# Reshaping a minibinder for Pneumocystis Mediator subunit 20

The starting design is a 76-residue minibinder aimed at Mediator of RNA polymerase II transcription subunit 20 from Pneumocystis. Every structure and binding outcome here is a computer prediction, not a measurement.

Target, possibly one domain of the protein: MPISGVFLCQDDTGMMLIESIQQRLQLFLAQVIGRWSMTYKLYTRYSKHLHMVSMSYYPGILFCKVNKTSIEVNGDFEQMIIKAKLWNMRQTIHLDGDMYEINDFIVRIASTNKGVIINIEYMSCDTIARGYITIQSFLIECLIPTFKNACIRSSYNEVALGDEKSNLTSGFQFIDVLK

Starting binder: MKAKLLILLNEKELEEMKEKLQERLEELKEARNGSFEAKIVIKDGNVIVEVETEDEEVFDEIFDVILDVIQEFNER

Computed backbone of the complex, before any changes:
């Protein structure tokens, strides 16, 4: 089963970082398999924070987080929230980029004003823990080996001990990195 | 309008969460003269809440109840 990781790589020269990653993917003969997009939204109501993510590769599903609880919603959920006018939208982030395939990895990258977002999905792993190690090694050793001092914010979750489903999709991981 | 919420929780809390949601949502339904329908099931290790209403303010109240129950379980 596939395991996912999301990373925000911050470097003083973010444009050079994304170009470097793209060059390394070309050197490894990665195939561009399409475009991807992601929309993150933050809604608040009093002290409650509702984080929402949708991704083009998981149509019809919104990945939501309230405090530490992960919720998948579909149907008319967001429209019902908007129509009630009781929640205030505080932030919207839209990402758009290329999607690559190399061996058993799918790599999605996009540039933001905060840095480079990288989503790595590993398709063939025996365990979640090994999948995490494999993804981190691939990032550090293959995609960004020359950025040893880059500030890397990562989506890792202690939820893996009790909720393996959040480790299977990038939606909740984008929330953890972008919030 | 219909919404489906899949709540990802620790497996040993699933039945307790379902019972609490049923109790709280039934109380809300009585207070709102049956203006919505809610179905709560456990499937594949998750609590699923299916909500149908035409009243956006009622939906927001339903969501608040769901969030309150979730918060109670997160604080345990």
């Amino acid at each position: 089963m596939p395991i996912s990781g999301v990373f925000l790589c911050q470097d003083d020269t973010g444009m050079m970082l994304i170009e470097s990653i793209q060059q390394r993917l070309q050197l490894f003969l990665a195939q561009v398999i399409g475009r991807w997009s992601m929309t993150y939204k933050l809604y608040t109501r009093y002290s409650k924070h509702l984080h929402m993510v949708s991704m083009s590769y998981y149509p019809g599903i919104l990945f939501c987080k309230v405090n530490k609880t992960s919720i998948e919603v579909n149907g008319d959920f967001e429209q019902m929230i908007i129509k009630a006018k009781l929640w205030n939208m505080r932030q919207t982030i839209h990402l758009d980029g290329d999607m690559y395939e190399i061996n058993d990895f799918i790599v999605r990258i996009a540039s933001t004003n905060k840095g480079v977002i990288i989503n790595i999905e590993y398709m063939s792993c025996d365990t979640i823990a090994r999948g995490y190690i494999t993804i981190q090694s691939f990032l550090i050793e293959c995609l960004i080996p020359t950025f040893k001092n880059a500030c890397i914010r990562s989506s890792y979750n202690e939820v893996a001990l009790g909720d393996e489903k959040s480790n299977l999709t990038s939606g909740f991981q984008f929330i953890d990195v972008l919030k | 309008m219909k919404a489906k919420l899949l709540i990802l929780l620790n497996e040993k809390e699933l039945e307790e969460m379902k019972e609490k949601l049923q109790e709280r949502l039934e109380e809300l339904k009585e207070a709102r003269n049956g203006s919505f329908e809610a179905k709560i099931v456990i499937k594949d290790g998750n609590v699923i809440v299916e909500v149908e209403t035409e009243d956006e303010e009622v939906f927001d109240e339903i969501f608040d109840v769901i969030l309150d129950v979730i918060q109670e379980f997160n604080e345990r």

The binder's first strand and the loop after it run along target residues 70–76, pairing backbone to backbone. Its second helix lays F59 and F63 on a hydrophobic patch around target F77 and I81, while its D60 and D64 form salt bridges with target R45, and D64 also with target K48.

Each candidate adds mutations to the best design so far and is compared with it.

## 1. N10→S and F63→N

With N10→S and F63→N, predicted recognition of the target deteriorates sharply, and no reliable pose emerges. Binder loop residue N10 had no stable contact, whereas F63 rested on target L50, F77, I81 and W87. Putting a small polar amide in that greasy patch is the likelier culprit, though neither mutation is tested alone.

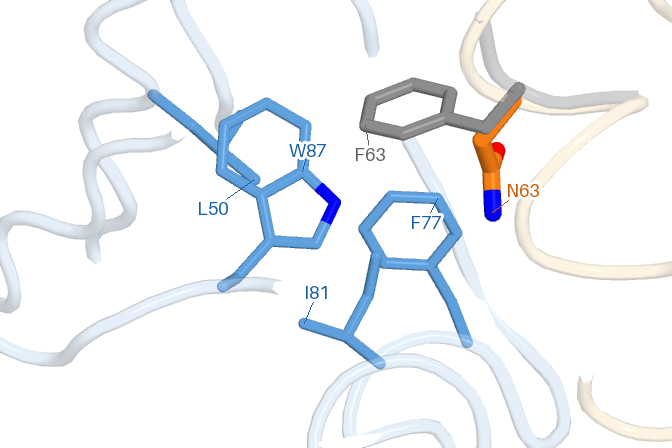
F63→N overlaid on the earlier pose by target L50, F77, I81 and W87, with the old side chain gray, the new one orange and target residues blue. Dashes in these pictures mark polar contacts in a single prediction; only those that persist from model to model count as bonds in the text.

## 2. D44→Y

The binder receives D44→Y, and predicted binding declines. This loop aspartate only grazed target K165, and tyrosine finds no lasting partner. Losing a negative charge near a lysine may matter, but the contacts say little.

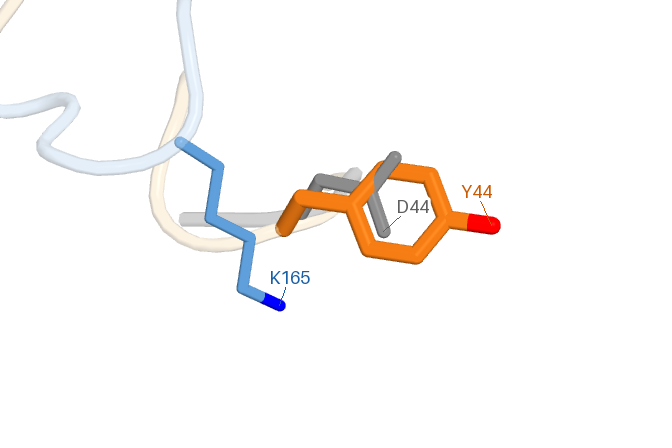
D44→Y near target K165.

## 3. L67→M and Q71→H

Modelled engagement wanes for the variant with L67→M and Q71→H, both in the second helix. Methionine keeps leucine's contact with target V66 and adds target I71, while binder position 71 makes no stable contact either way. The contacts leave this decline unexplained.

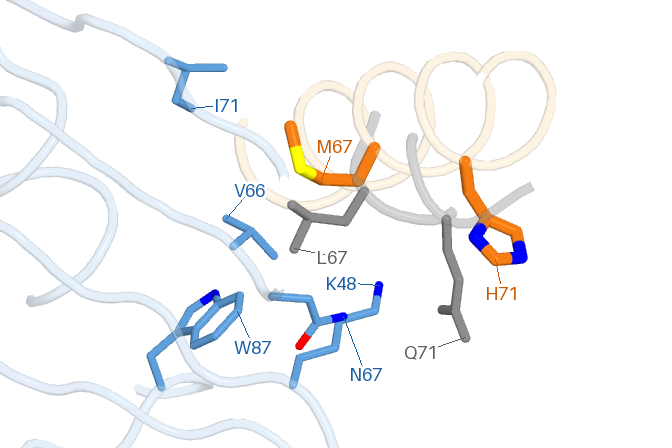
L67→M and Q71→H with target K48, V66, N67, I71 and W87.

## 4. K4→Q and N46→E

Make K4→Q and N46→E, and recognition is expected to stay about the same. Glutamine preserves the first strand's pairing with target N74 and adds hydrogen bonding to it. The third strand's new glutamate sits near the like-charged target E72, and binder L8 loses its backbone bond to target S70. Gains and losses may cancel.

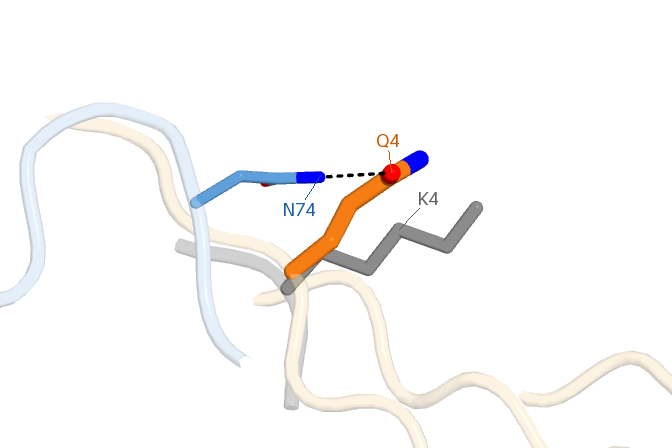
K4→Q beside target N74.

## 5. K2→P and A3→Y

The mutations are K2→P and A3→Y, and the computed outcome is weaker binding. Proline has no backbone NH to donate, and binder position 2 loses its hydrogen bonds to target D76. Tyrosine reaches beyond target F77 to D76 and M80, but pairing with target S70 also goes. Together they appear to disturb the strand.

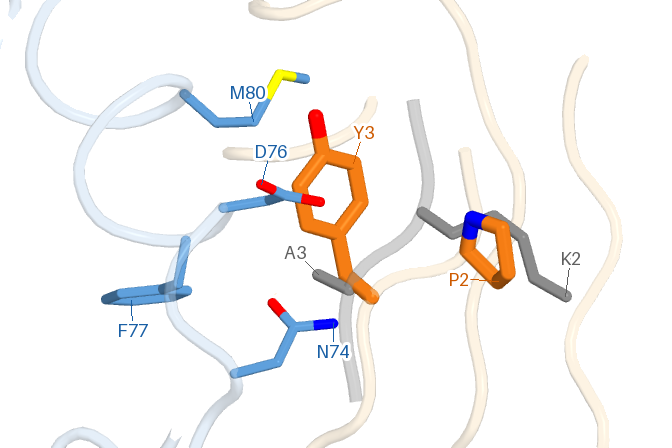
K2→P and A3→Y with target N74, D76, F77 and M80.

## 6. F59→M

Predicted engagement by the F59→M variant falls steeply. The phenylalanine spanned target F77, M80 and I81; methionine keeps only M80, and the binder's first strand loses contacts too. Hydrophobicity alone seems insufficient here, with the broad, rigid ring probably supporting the neighboring strand.

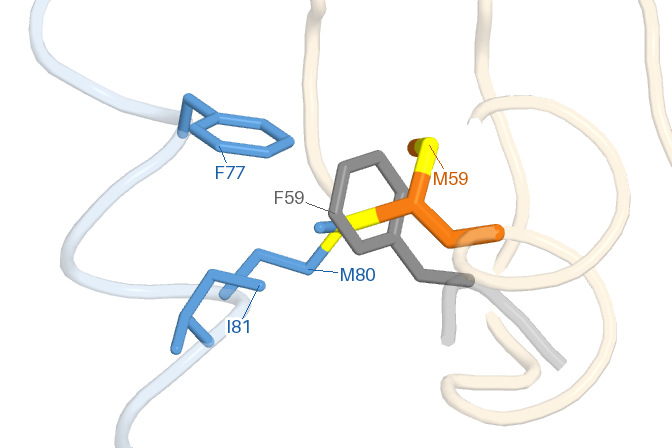
F59→M against target F77, M80 and I81.

## 7. L9→F and G45→Q

With the loop mutations L9→F and G45→Q, modelled recognition is essentially unaltered. Binder position 9 stays without a stable contact, and position 45 still just brushes target K165. Binder I7 gains target I71 while L8 lets go of target S70 and F172, apparently an even trade.

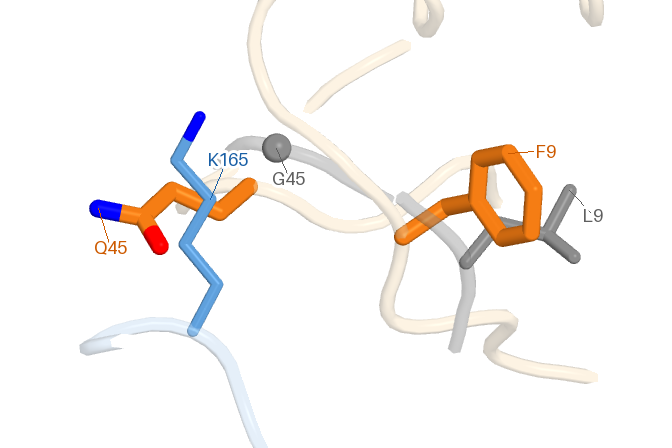
L9→F and G45→Q, with target K165.

## 8. A3→L and K4→D

The first strand takes A3→L and K4→D, and predicted binding drops. Leucine adds target G75 and D76 to alanine's contact with F77, and aspartate stays paired with target N74. However, backbone bonds to target D76 and S70 vanish. Bulk at position 3 may be displacing the strand, though the aspartate could contribute.

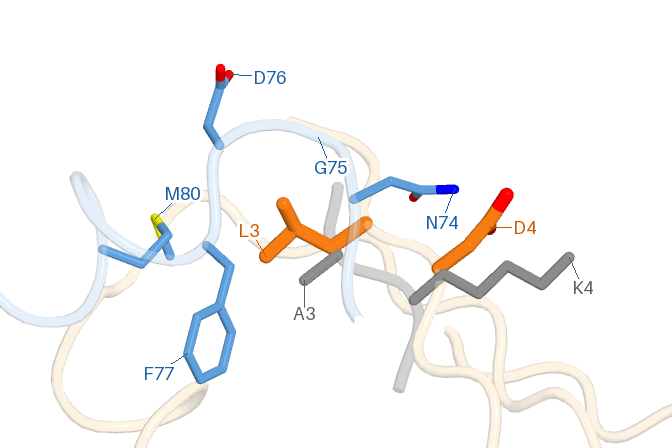
A3→L and K4→D with target N74, G75, D76, F77 and M80.

## 9. N74→E

Engagement by the N74→E variant strengthens in the model. Near the end of the binder's second helix, asparagine hardly reached target T69; the longer glutamate hydrogen-bonds to it, plausibly anchoring this end. The pose shifts, with binder K2 pairing with target N74 instead of D76. This becomes the best design so far.

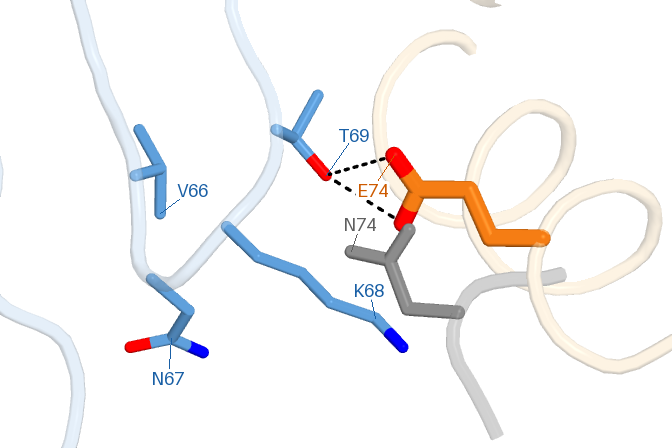
N74→E by target V66, N67, K68 and T69.

## 10. E26→R

Introduce E26→R, and predicted recognition holds about steady. Neither side chain at this first-helix position has a lasting target contact, which probably explains why reversing the charge matters so little.

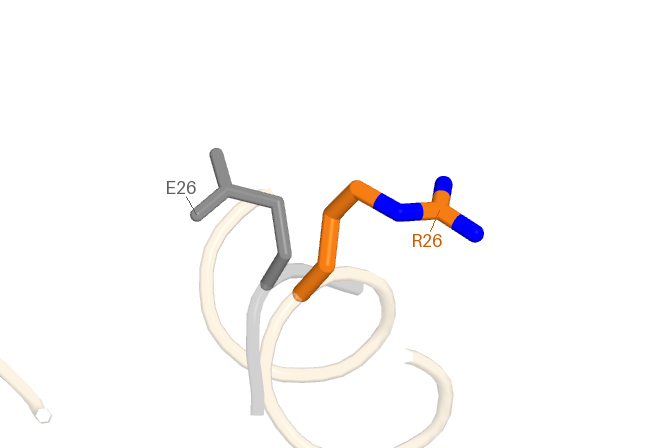
E26→R, with no target residue close enough to draw.

## 11. L5→I and D55→V

Next come L5→I and D55→V, with little change in computed binding. In a shifted pose, the strand's isoleucine touches target V73 and F77 as well as I71, while the loop's valine gives up aspartate's glancing contact with target M80. Either hydrophobic isomer seems acceptable at position 5.

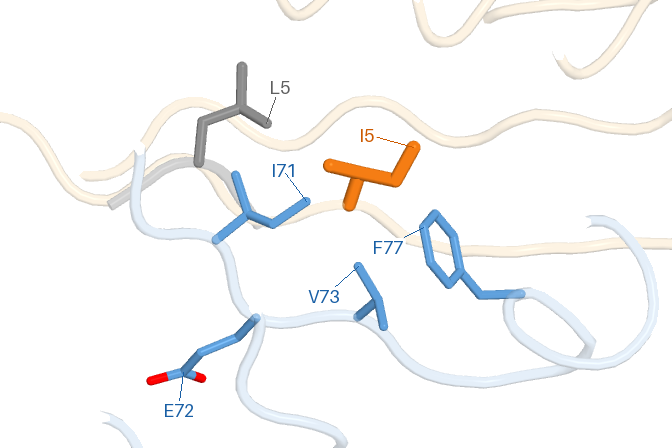
L5→I by target I71, E72, V73 and F77, with the old binder overlaid on the new pose.

## 12. L8→Y and E56→A

Predicted engagement intensifies for the variant with L8→Y and E56→A. Binder L8 had been only skimming target D163 and K165. As the pose shifts, tyrosine restores backbone pairing with target S70, lies against target E72, K165, S166 and F172, and hydrogen-bonds to E72.

A ring with a polar tip suits such a mixed surface. Alanine retains the helix's contact with target K83 and A84, so tyrosine looks the likelier contributor, without being isolated. Both mutations carry forward.

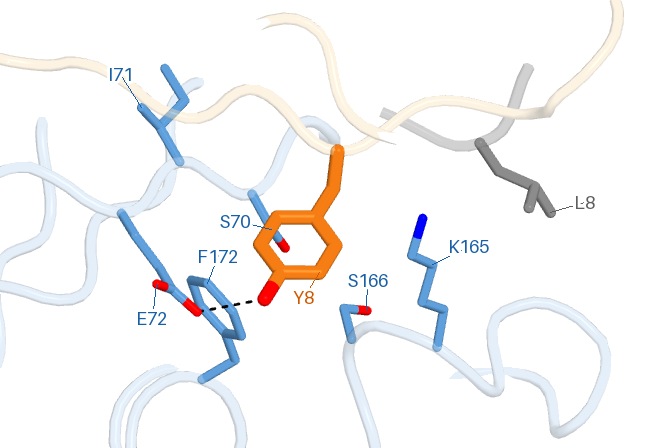
L8→Y among target S70, I71, E72, K165, S166 and F172, with the old binder overlaid on the new pose.

## 13. K4→G and D60→G

With K4→G and D60→G, recognition is expected to improve. Glycine 4 still pairs with target N74, which needs only backbone, and binder L5 gains target F77. Yet glycine 60 surrenders the salt bridge to target R45 and the hydrogen bond to target W87, and binder D64 loses target K48.

Smaller residues might let the surfaces settle together, but the contacts do not really account for the gain. Both mutations join the best design so far.

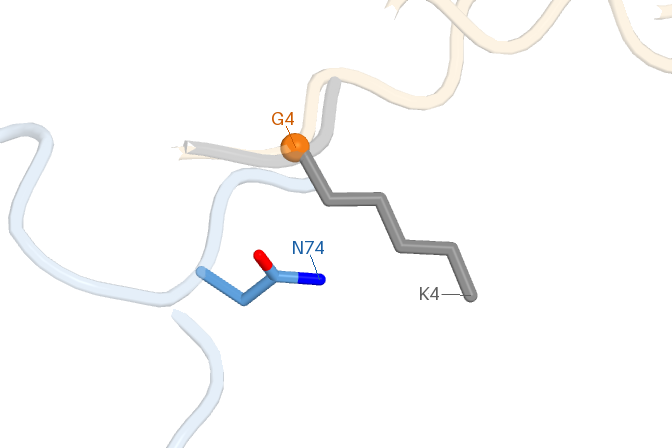
K4→G beside target N74.

## 14. A3→Y and E74→L

The binder takes A3→Y and E74→L, and predicted binding suffers a large decline. By now, binder E74 hydrogen-bonds to target N67 and T69 and to the backbone of K68 and T69, which leucine's side chain cannot do. Tyrosine touches target F77, just as alanine did. The lost polar anchor and the added bulk could both be responsible.

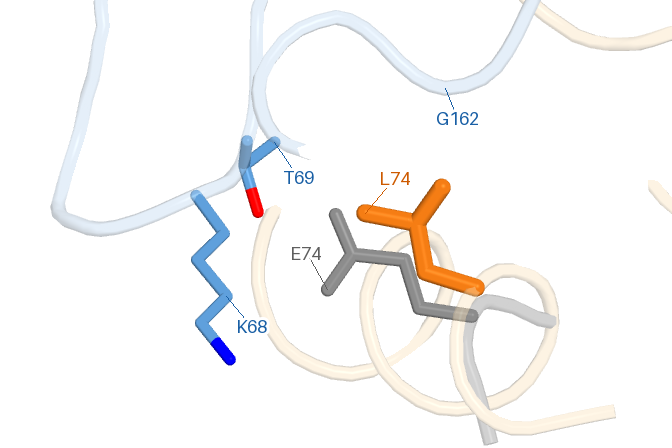
E74→L near target K68, T69 and G162, with the old binder overlaid on the new pose.

## 15. L6→I and F59→M

Modelled engagement weakens for the variant with L6→I and F59→M. Isoleucine maintains the strand's pairing with target E72 and adds packing against it. Methionine again keeps target M80 but loses F77 and I81, echoing candidate 6 and pointing to the missing ring.

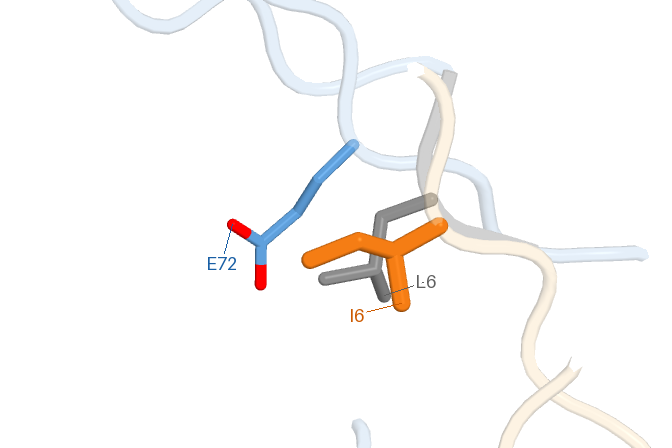
L6→I beside target E72.

## 16. L6→K and I7→V

Make L6→K and I7→V in the first strand, and predicted recognition remains much the same. Lysine keeps the backbone bond to target E72 and lies against it, without forming a salt bridge. The shorter valine loosens contact with target I71. Backbone pairing seems to matter more than side-chain identity here.

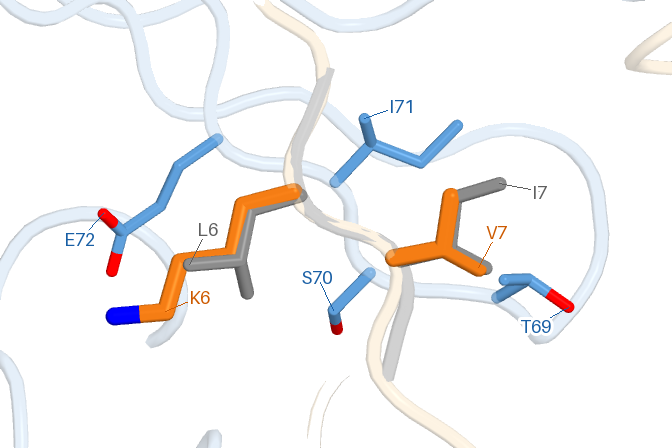
L6→K and I7→V along target T69, S70, I71 and E72.

## 17. A3→N

A single mutation, A3→N, brings a large drop in computed binding. Asparagine swaps alanine's packing on target F77 for hydrogen bonds to the backbone of target D76 and F77. Meanwhile, binder K2 loses its bonds to target D76, and binder L5 loses target F77. The new bonds apparently cost the strand its fit.

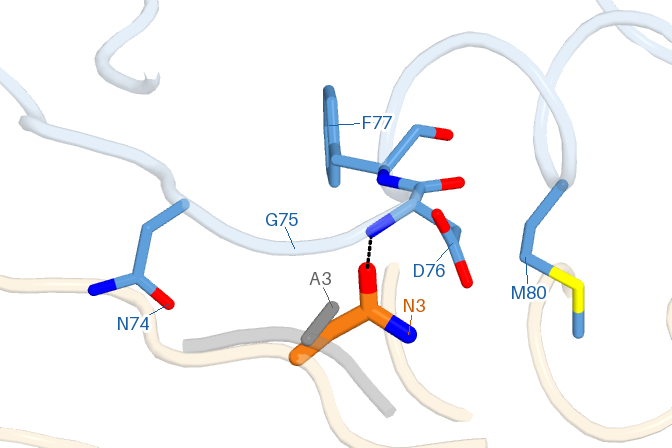
A3→N with target N74, G75, D76, F77 and M80.

## The final design

Candidate 13 is the overall best, carrying K4→G, L8→Y, E56→A, D60→G and N74→E. It is predicted to bind far better than the starting design, with a confidently modelled interface.

Final binder: MKAGLLIYLNEKELEEMKEKLQERLEELKEARNGSFEAKIVIKDGNVIVEVETEDAEVFGEIFDVILDVIQEFEER

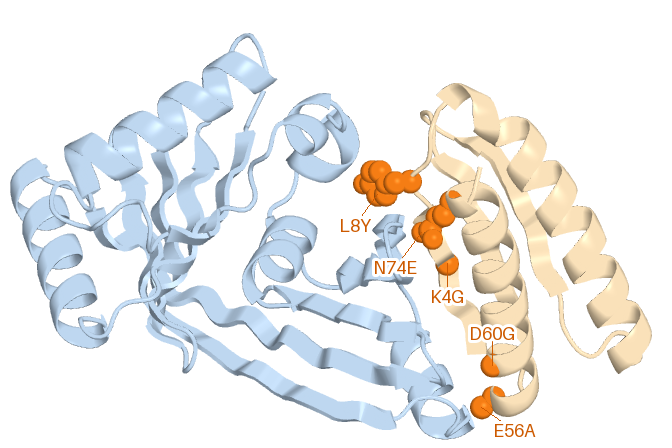
The final complex, with the target pale blue, the binder pale orange and side chains that differ from the start as orange spheres.

## What this target wants

The predictions favor a strand that pairs with target S70, E72, N74 and D76 through binder positions 8, 6, 4 and 2. Positions 4 and 6 accept varied side chains, and position 5 suits leucine or isoleucine. Position 3 does best as alanine: every candidate with something larger there fares worse.

On the helix, the predictions favor phenylalanines at 59 and 63 over the hydrophobic patch around target F77 and I81, with firmer evidence for 59. At the edges, they favor glutamate at 74 for the polar turn at target N67–T69 and, less certainly, tyrosine at 8 between target E72 and F172. The final binder's D64 and D68 meet target R45 and K48, though the salt bridge from position 60 appears dispensable.

For predicted binding, avoid crowding position 3, interrupting the strand with proline, giving up either phenylalanine or making position 74 greasy.